Nanobody variants against a bacterial DUF1330 domain-containing protein

An arginine on a β-strand is the most distinctive residue of this site on the target, a bacterial DUF1330 domain-containing protein. It offers a charged tip and a long aliphatic stem, and it shares the site with a strand phenylalanine and a helical surface rich in alanine and glycine.

Target sequence: MSRTSVDDSSAYDHRMAKGYWVVAYRWVSDPDALAKYGAQAGPVVLAEGGRFVVRGGKATGREHGAAERTVVVEFPSYDAAVAAYESDAYQAAVRILDGVAERDFRIVEGPE

Starting nanobody: QVQLQESGGGLVQAGGSLRLSCAASGYTLSKLGVAWYRQAPGKEREFVAAIITDALTDYADSVKGRFTISRDNAKNTVYLQMNSLKPEDTAVYYCAALDEEGRDVRMYWGQGTQVTVSS

In silico complex, binder last:
């Protein structure tokens, strides 16, 4: 609950809702490719201001959910989360997974 | 806390070789993904090579076939063997480690070592 004043004459409230990657894997057929992807994507996420909230911890499936690898990343804003996904660096990393994984990948706005 | 120190840089003629070392203290490198990056003056830092496991490595296209990354777990050190060096390899080389065991995923950087390749 902190508020930082930057420039009263031109600044608007800089408190922003966070953006999230919510990534649920359906399957992975090549663990080495996943590891290479992680090694390239991790630094991109951090450089874009992301913070890993969940990274492949214990998972339980319910309803249509699979008990598979799940990753949640928090970004400073929804727009930052979208920009990170669409960045050239991230898109290069995601191609490593072509044909070797399937993901339900959602970018969502959350609280401040 | 991971502390990384690069060494082995220097001046070398084109076609020559250098081996860079990245020694760690305060943590065991075999549990971390370790990578080399480089930065030439006026350019962005770019990926060079990574060792993800002792059997799984990755390289930037510009260095494939010329550079080899390896790890010596007994010495807690990662190496970058650089062969067939070219003037465009001139840069400050940094090692980096991605620490996933702490509360937050974090990236640690060494101070860098200068490599200069003269024609």
């Amino acid at each position: 609950m902190s508020r930082t004043s930057v420039d009263d004459s031109s600044a608007y409230d800089h408190r922003m809702a966070k953006g999230y990657w919510v990534v649920a894997y359906r399957w992975v057929s090549d663990p080495d490719a996943l590891a290479k992807y992680g090694a390239q994507a991790g630094p991109v996420v951090l450089a874009e201001g992301g913070r890993f909230v969940v990274r492949g911890g214990k998972a339980t499936g319910r309803e249509h959910g699979a008990a598979e690898r799940t990753v949640v990343v928090e970004f400073p804003s929804y727009d930052a989360a979208v920009a990170a996904y669409e960045s050239d660096a991230y898109q290069a990393a995601v191609r490593i997974l072509d044909g070797v994984a399937e993901r339900d990948f959602r970018i969502v706005e959350g609280p401040e | 806390q991971v502390q990384l120190q690069e060494s082995g840089g220097g001046l070398v003629q084109a076609g020559g070789s250098l081996r860079l070392s990245c020694a760690a203290s305060g943590y065991t490198l075999s549990k971390l993904g370790v990578a080399w990056y480089r930065q030439a003056p006026g350019k962005e830092r770019e990926f060079v090579a990574a060792i993800i496991t002792d059997a799984l490595t990755d390289y930037a296209d510009s260095v494939k076939g010329r550079f080899t990354i390896s790890r010596d777990n007994a010495k807690n050190t990662v190496y970058l063997q650089m062969n067939s060096l070219k003037p465009e390899d001139t840069a400050v080389y940094y090692c980096a480690a991605l620490d996933e065991e702490g509360r937050d995923v974090r990236m640690y950087w060494g101070q860098g070592t200068q490599v200069t390749v003269s024609s």

All structures here are modelled, and every effect on binding is a prediction rather than a measurement. Numbering runs sequentially along each chain and follows no antibody scheme.

In the starting binder's CDR2, I52 rests on target K36 and A39, L56 lies against target D32 and K36, and D58 hydrogen-bonds to target Q40. In CDR3, E100 forms a salt bridge with target R55, V105 meets target F52 and R55, and M107 covers target P43. Each candidate mutates the binder of the best design so far.

V105A, in CDR3, scores below the starting design. Valine sits against target F52 and R55, whereas the alanine variant cannot be placed reliably. A lone methyl group is probably too short to reach the aromatic ring and the arginine stem.

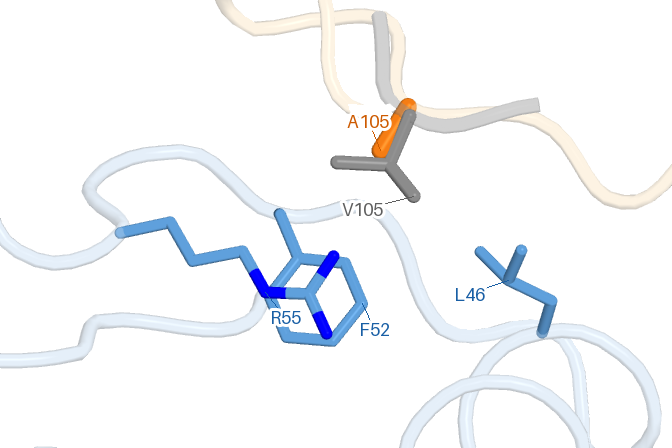
V105A, with the old side chain in gray, the new one in orange, and target L46, F52 and R55 in blue. In every panel, a dashed line is a polar contact in that particular model; the text follows the consensus of the predictions, so the two can differ.

With V105E, the modelled interaction gets much weaker. The valine contacts with target F52 and R55 give way to an uncertain binding geometry. Glutamate could in principle pair with arginine, but this spot appears to call for nonpolar packing.

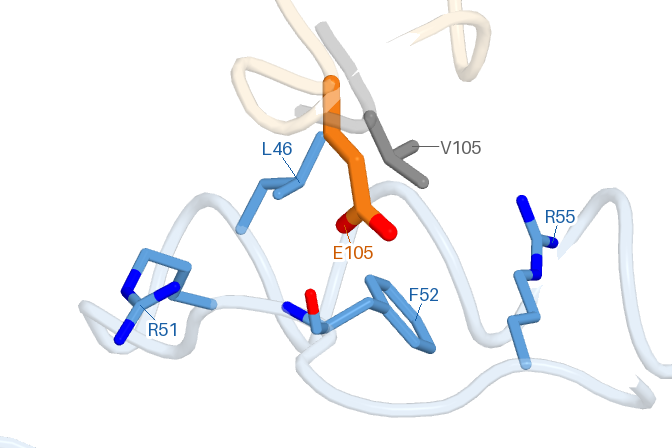
V105E overlaid on the earlier pose, with target L46, R51, F52 and R55.

The CDR2 mutation L56Q has a large negative predicted effect. Leucine lies along target D32 and K36, and with glutamine the model settles on no dependable arrangement. Although both target residues are charged, their carbon portions may be what the binder uses.

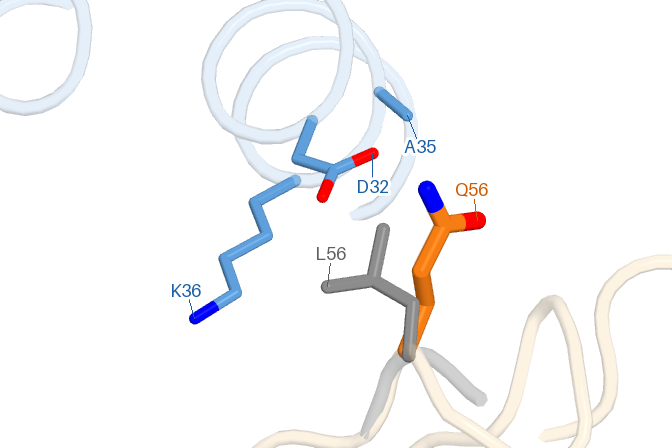
L56Q overlaid on the earlier pose, with target D32, A35 and K36.

M107L, in CDR3, scores above the starting design and is carried forward. Leucine keeps methionine's contact with target P43, and binder L98 now reaches that proline too. The branched, less flexible side chain may help the loop settle around the ring.

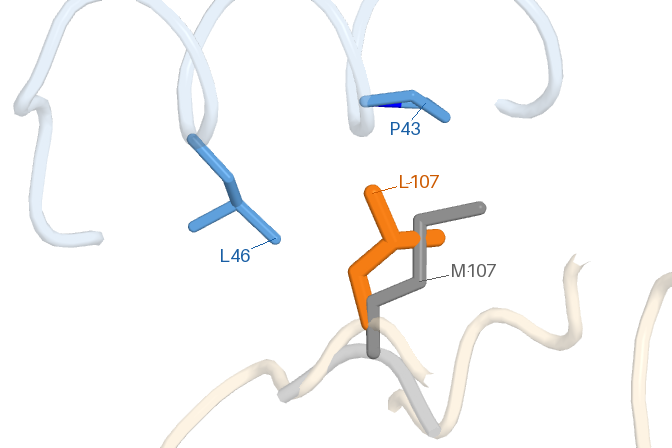
M107L beside target P43 and L46.

E100Y and E101S together, both in CDR3, are superior by the score, and both are retained. Binder position 100 keeps a backbone hydrogen bond to target R55, and tyrosine adds packing against that residue. Position 101 has no lasting target contact before or after. The added packing or the reduced negative charge could help, but this candidate does not separate the mutations.

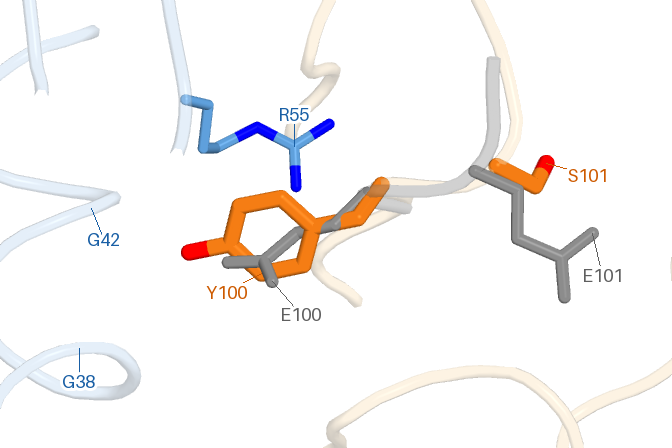
E100Y and E101S with target G38, G42 and R55.

The candidate carrying D58N in CDR2 and S101R in CDR3 is far less likely to bind, by the model. Asparagine preserves aspartate's contact with target K36 and adds a hydrogen bond to target Q40, while binder position 101 still finds no steady partner. The binder also shifts on the target. These contacts do not explain the drop, and neither mutation can be blamed alone.

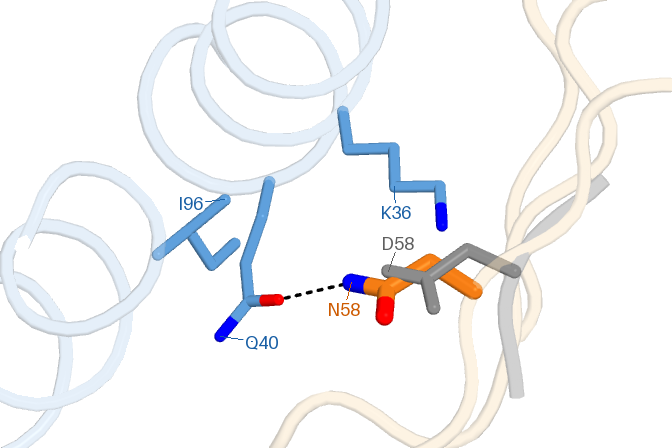
D58N with target K36, Q40 and I96.

I52L, in CDR2, scores far below the best design so far. Isoleucine fits against A35, K36 and A39 on the target helix, but its isomer leaves the complex poorly defined. Since size and hydrophobicity hardly change, the position of the branch probably matters.

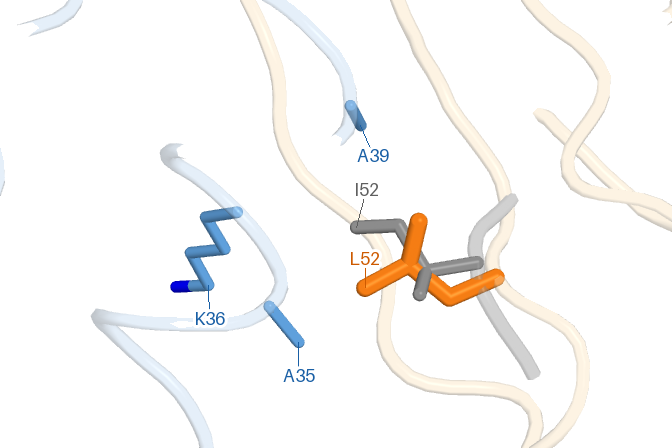
I52L overlaid on the earlier pose, with target A35, K36 and A39.

With G33I, in CDR1, the modelled interaction gets stronger, and the mutation is kept. Glycine makes no consistent contact, whereas isoleucine reaches target A39, and binder Y100 gains packing on target G38. A side chain here may fill space beside the helix or steady the binder's backbone.

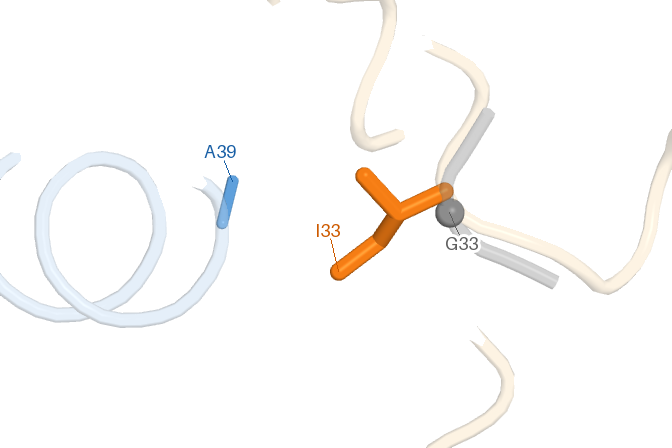
G33I beside target A39.

L98D, in CDR3, is far inferior by the score. Leucine covers target A39 and P43; aspartate instead forms a salt bridge with target R55, and the binder moves. Binder Y37 gains contacts with target P43 and the Q40 backbone, and binder Y100 hydrogen-bonds to target R69. However, Y100 loses its hydrogen bond to the target G38 backbone, and binder Y100 and G102 lose their backbone hydrogen bonds to target R55. The new charge pair seems a poor exchange for the original seating of the loop.

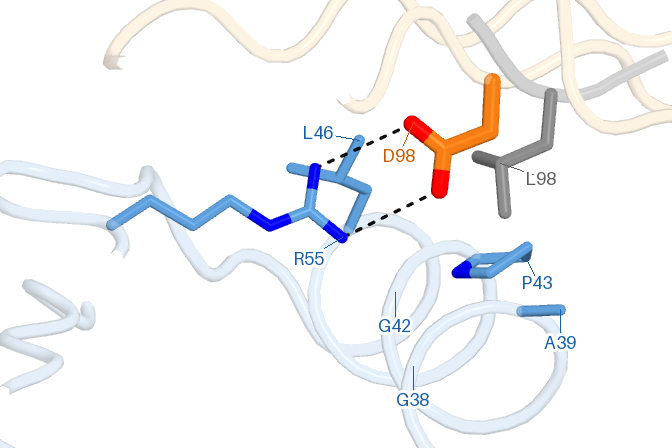
L98D with target G38, A39, G42, P43, L46 and R55.

The predicted effect of I33E is roughly neutral, and isoleucine stays. Glutamate only grazes target A39, where isoleucine makes a fuller contact. This suggests that the benefit of replacing glycine owes more to having a side chain than to hydrophobic packing in particular.

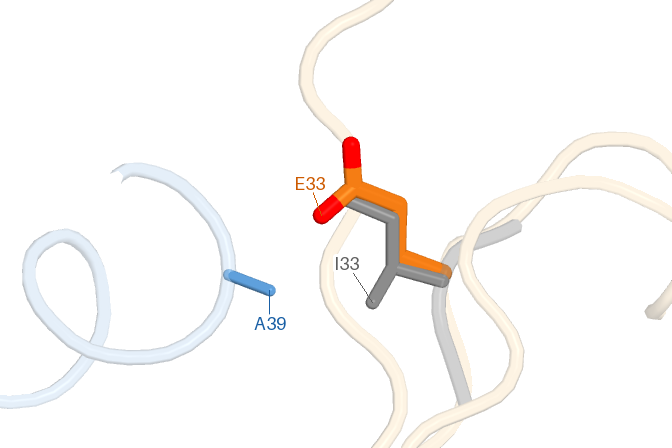
I33E beside target A39.

V105I scores about level with the best design so far and is not adopted. Isoleucine keeps valine's contacts with target F52 and R55 and extends to target L46, but binder Y100 no longer packs against R55. The gain and loss may cancel.

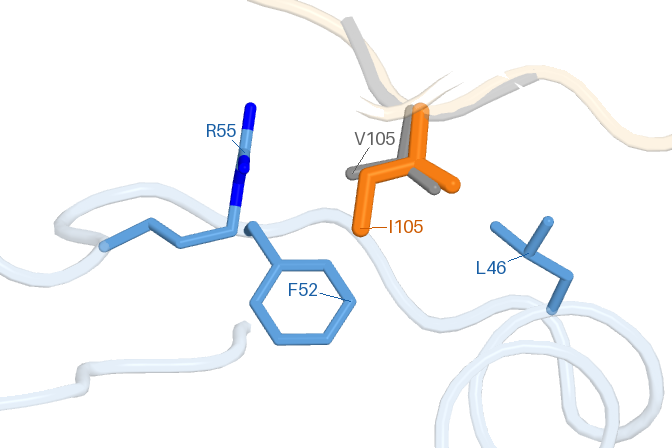
V105I with target L46, F52 and R55.

Y100H makes binding much less likely, by the model. Tyrosine lies against target G38 and R55 and hydrogen-bonds to the G38 backbone. Histidine retains only the position's backbone hydrogen bond to R55. Elsewhere, binder L98 leaves target A39, and binder D58 gains a hydrogen bond to target Q40. The shorter ring may be unable to span the gap between strand and helix, though that need not be the cause of the penalty.

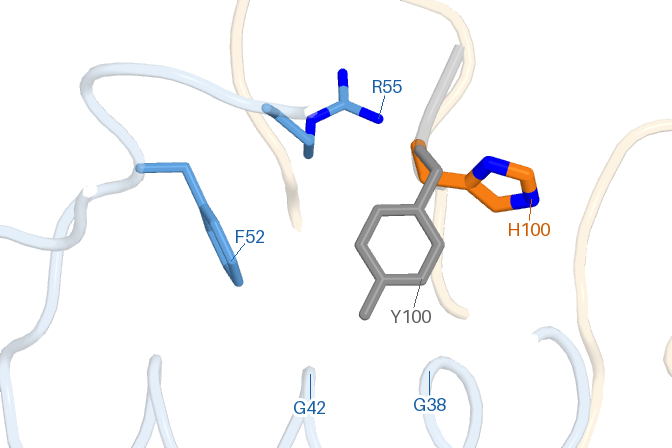
Y100H with target G38, G42, F52 and R55.

With L56Y, the modelled interaction gets far weaker. Leucine's fit against target D32 and K36 is replaced by no clear docking arrangement. The aromatic ring may be too bulky for a spot that suits a compact aliphatic group.

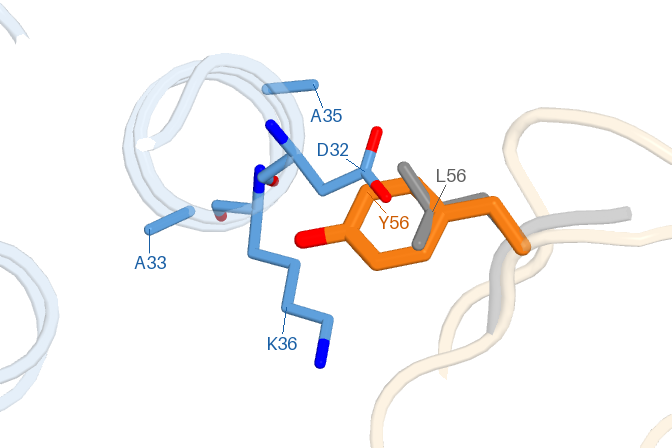
L56Y overlaid on the earlier pose, with target D32, A33, A35 and K36.

I52V has a strongly negative predicted effect. The binder adopts a different pose, with valine against target L46 and A47 instead of A35, K36 and A39. Valine shares isoleucine's β-branch but is a carbon smaller, so the original fit appears to depend on length as well as branching.

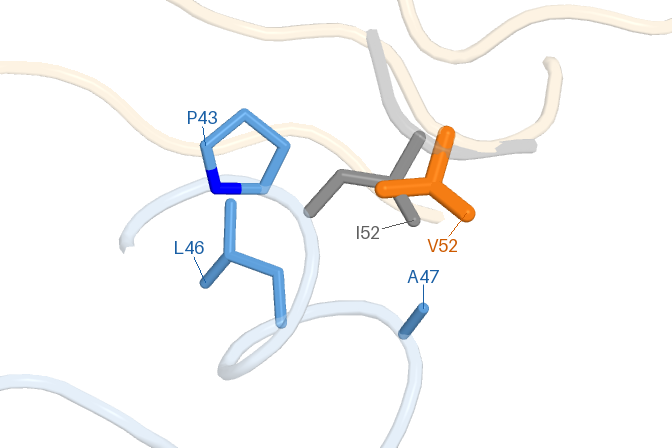
I52V with the old binder overlaid on the new pose, near target P43, L46 and A47.

L56R and G102D together score far below the best design so far. Beforehand, leucine contacts target D32 and K36, and the CDR3 glycine makes a backbone hydrogen bond to target R55; afterwards, the binder's placement is uncertain. Either lost packing or a strained loop could be responsible, despite the opposite charges available nearby on the target.

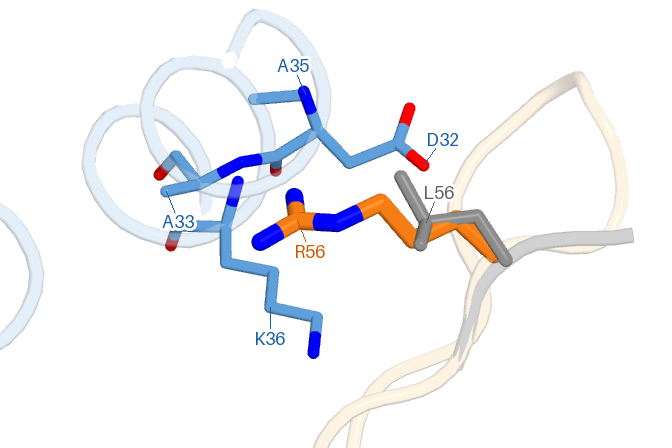
L56R overlaid on the earlier pose, with target D32, A33, A35 and K36.

Y100E leaves the modelled interaction essentially unchanged, and tyrosine stays. Glutamate keeps the backbone hydrogen bond to target R55 but gives up tyrosine's other contacts with target G38 and R55, and binder L98 loses target A39. Histidine loses the same contacts at a large cost, so those losses do not explain the difference. The result also cautions against crediting tyrosine alone for the earlier paired gain.

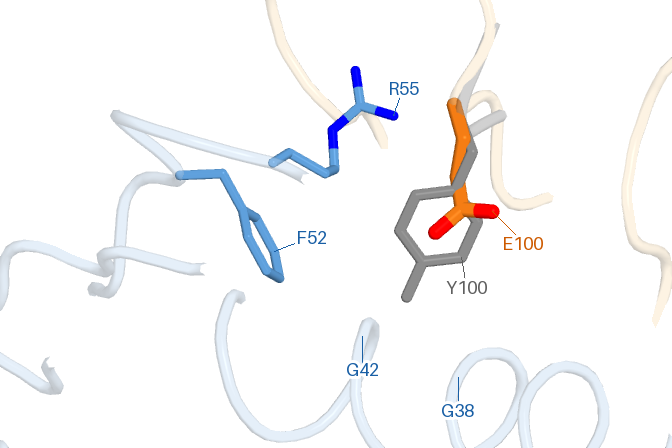
Y100E with target G38, G42, F52 and R55.

Combining I52K with the CDR3 mutation R103Q is greatly inferior by the score. Isoleucine sits on target A35, K36 and A39, while binder R103 only brushes target R55, and the variant yields no trustworthy pose. A lysine beside target K36 is a plausible cause, given the sensitivity of binder position 52, but its effect is not isolated.

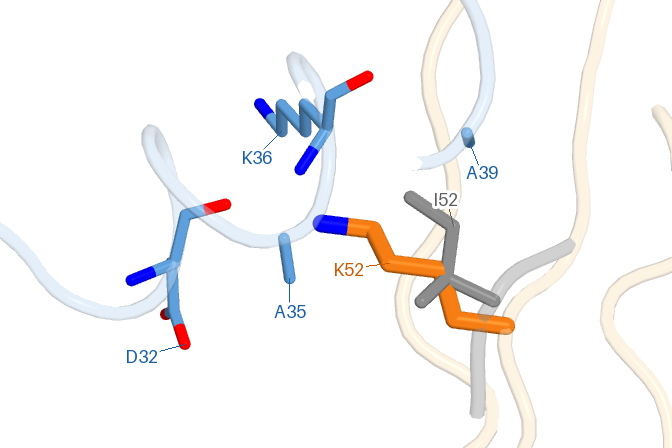
I52K overlaid on the earlier pose, with target D32, A35, K36 and A39.

D58L scores below the best design so far. Leucine keeps the contact with target K36 and adds target I96. Binder Y37 gains contacts with target P43 and the Q40 backbone, while binder Y100 stops packing on target G38. The added contacts bring no predicted benefit, perhaps because they come with a poorer seating of CDR3.

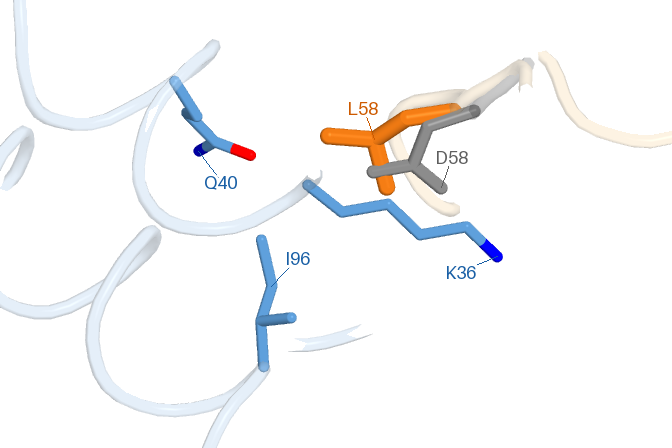
D58L with target K36, Q40 and I96.

The best design overall carries G33I, E100Y, E101S and M107L. It scores far above the starting design, and its interface is predicted with confidence.

Final nanobody: QVQLQESGGGLVQAGGSLRLSCAASGYTLSKLIVAWYRQAPGKEREFVAAIITDALTDYADSVKGRFTISRDNAKNTVYLQMNSLKPEDTAVYYCAALDYSGRDVRLYWGQGTQVTVSS

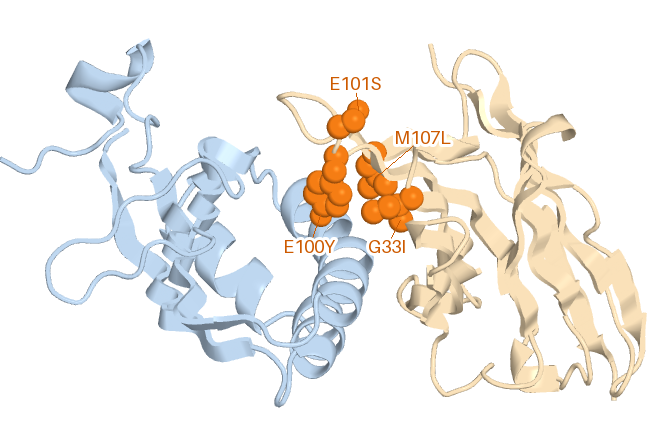
The final complex, with the target in pale blue, the binder in pale orange and the side chains that differ from the start as orange spheres.

The predictions favor a binder that lays closely fitted aliphatic side chains along the target's helical surface. In CDR2, that means isoleucine at 52 against target A35, K36 and A39, and leucine at 56 against target D32 and K36. Aspartate is preferred to leucine at binder position 58, and framework F47 rests on target Q40. Leucines at binder positions 98 and 107 gather around target P43, extending to A39 and L46 respectively. At binder position 33, beside target A39, isoleucine is favored over glycine, and glutamate does about as well as isoleucine.

On the strand side, the predictions favor valine or isoleucine at binder position 105 against target F52 and R55, with backbone hydrogen bonds from binder positions 100 and 102 to R55. Position 100 accepts tyrosine or glutamate but not histidine. The changes to avoid in the binder are acidic residues at 98 or 105, alanine at 105, polar or bulky replacements at 56, and even conservative substitutions at 52. By the model, an extra contact or salt bridge is worth little on this target if the existing fit is disturbed.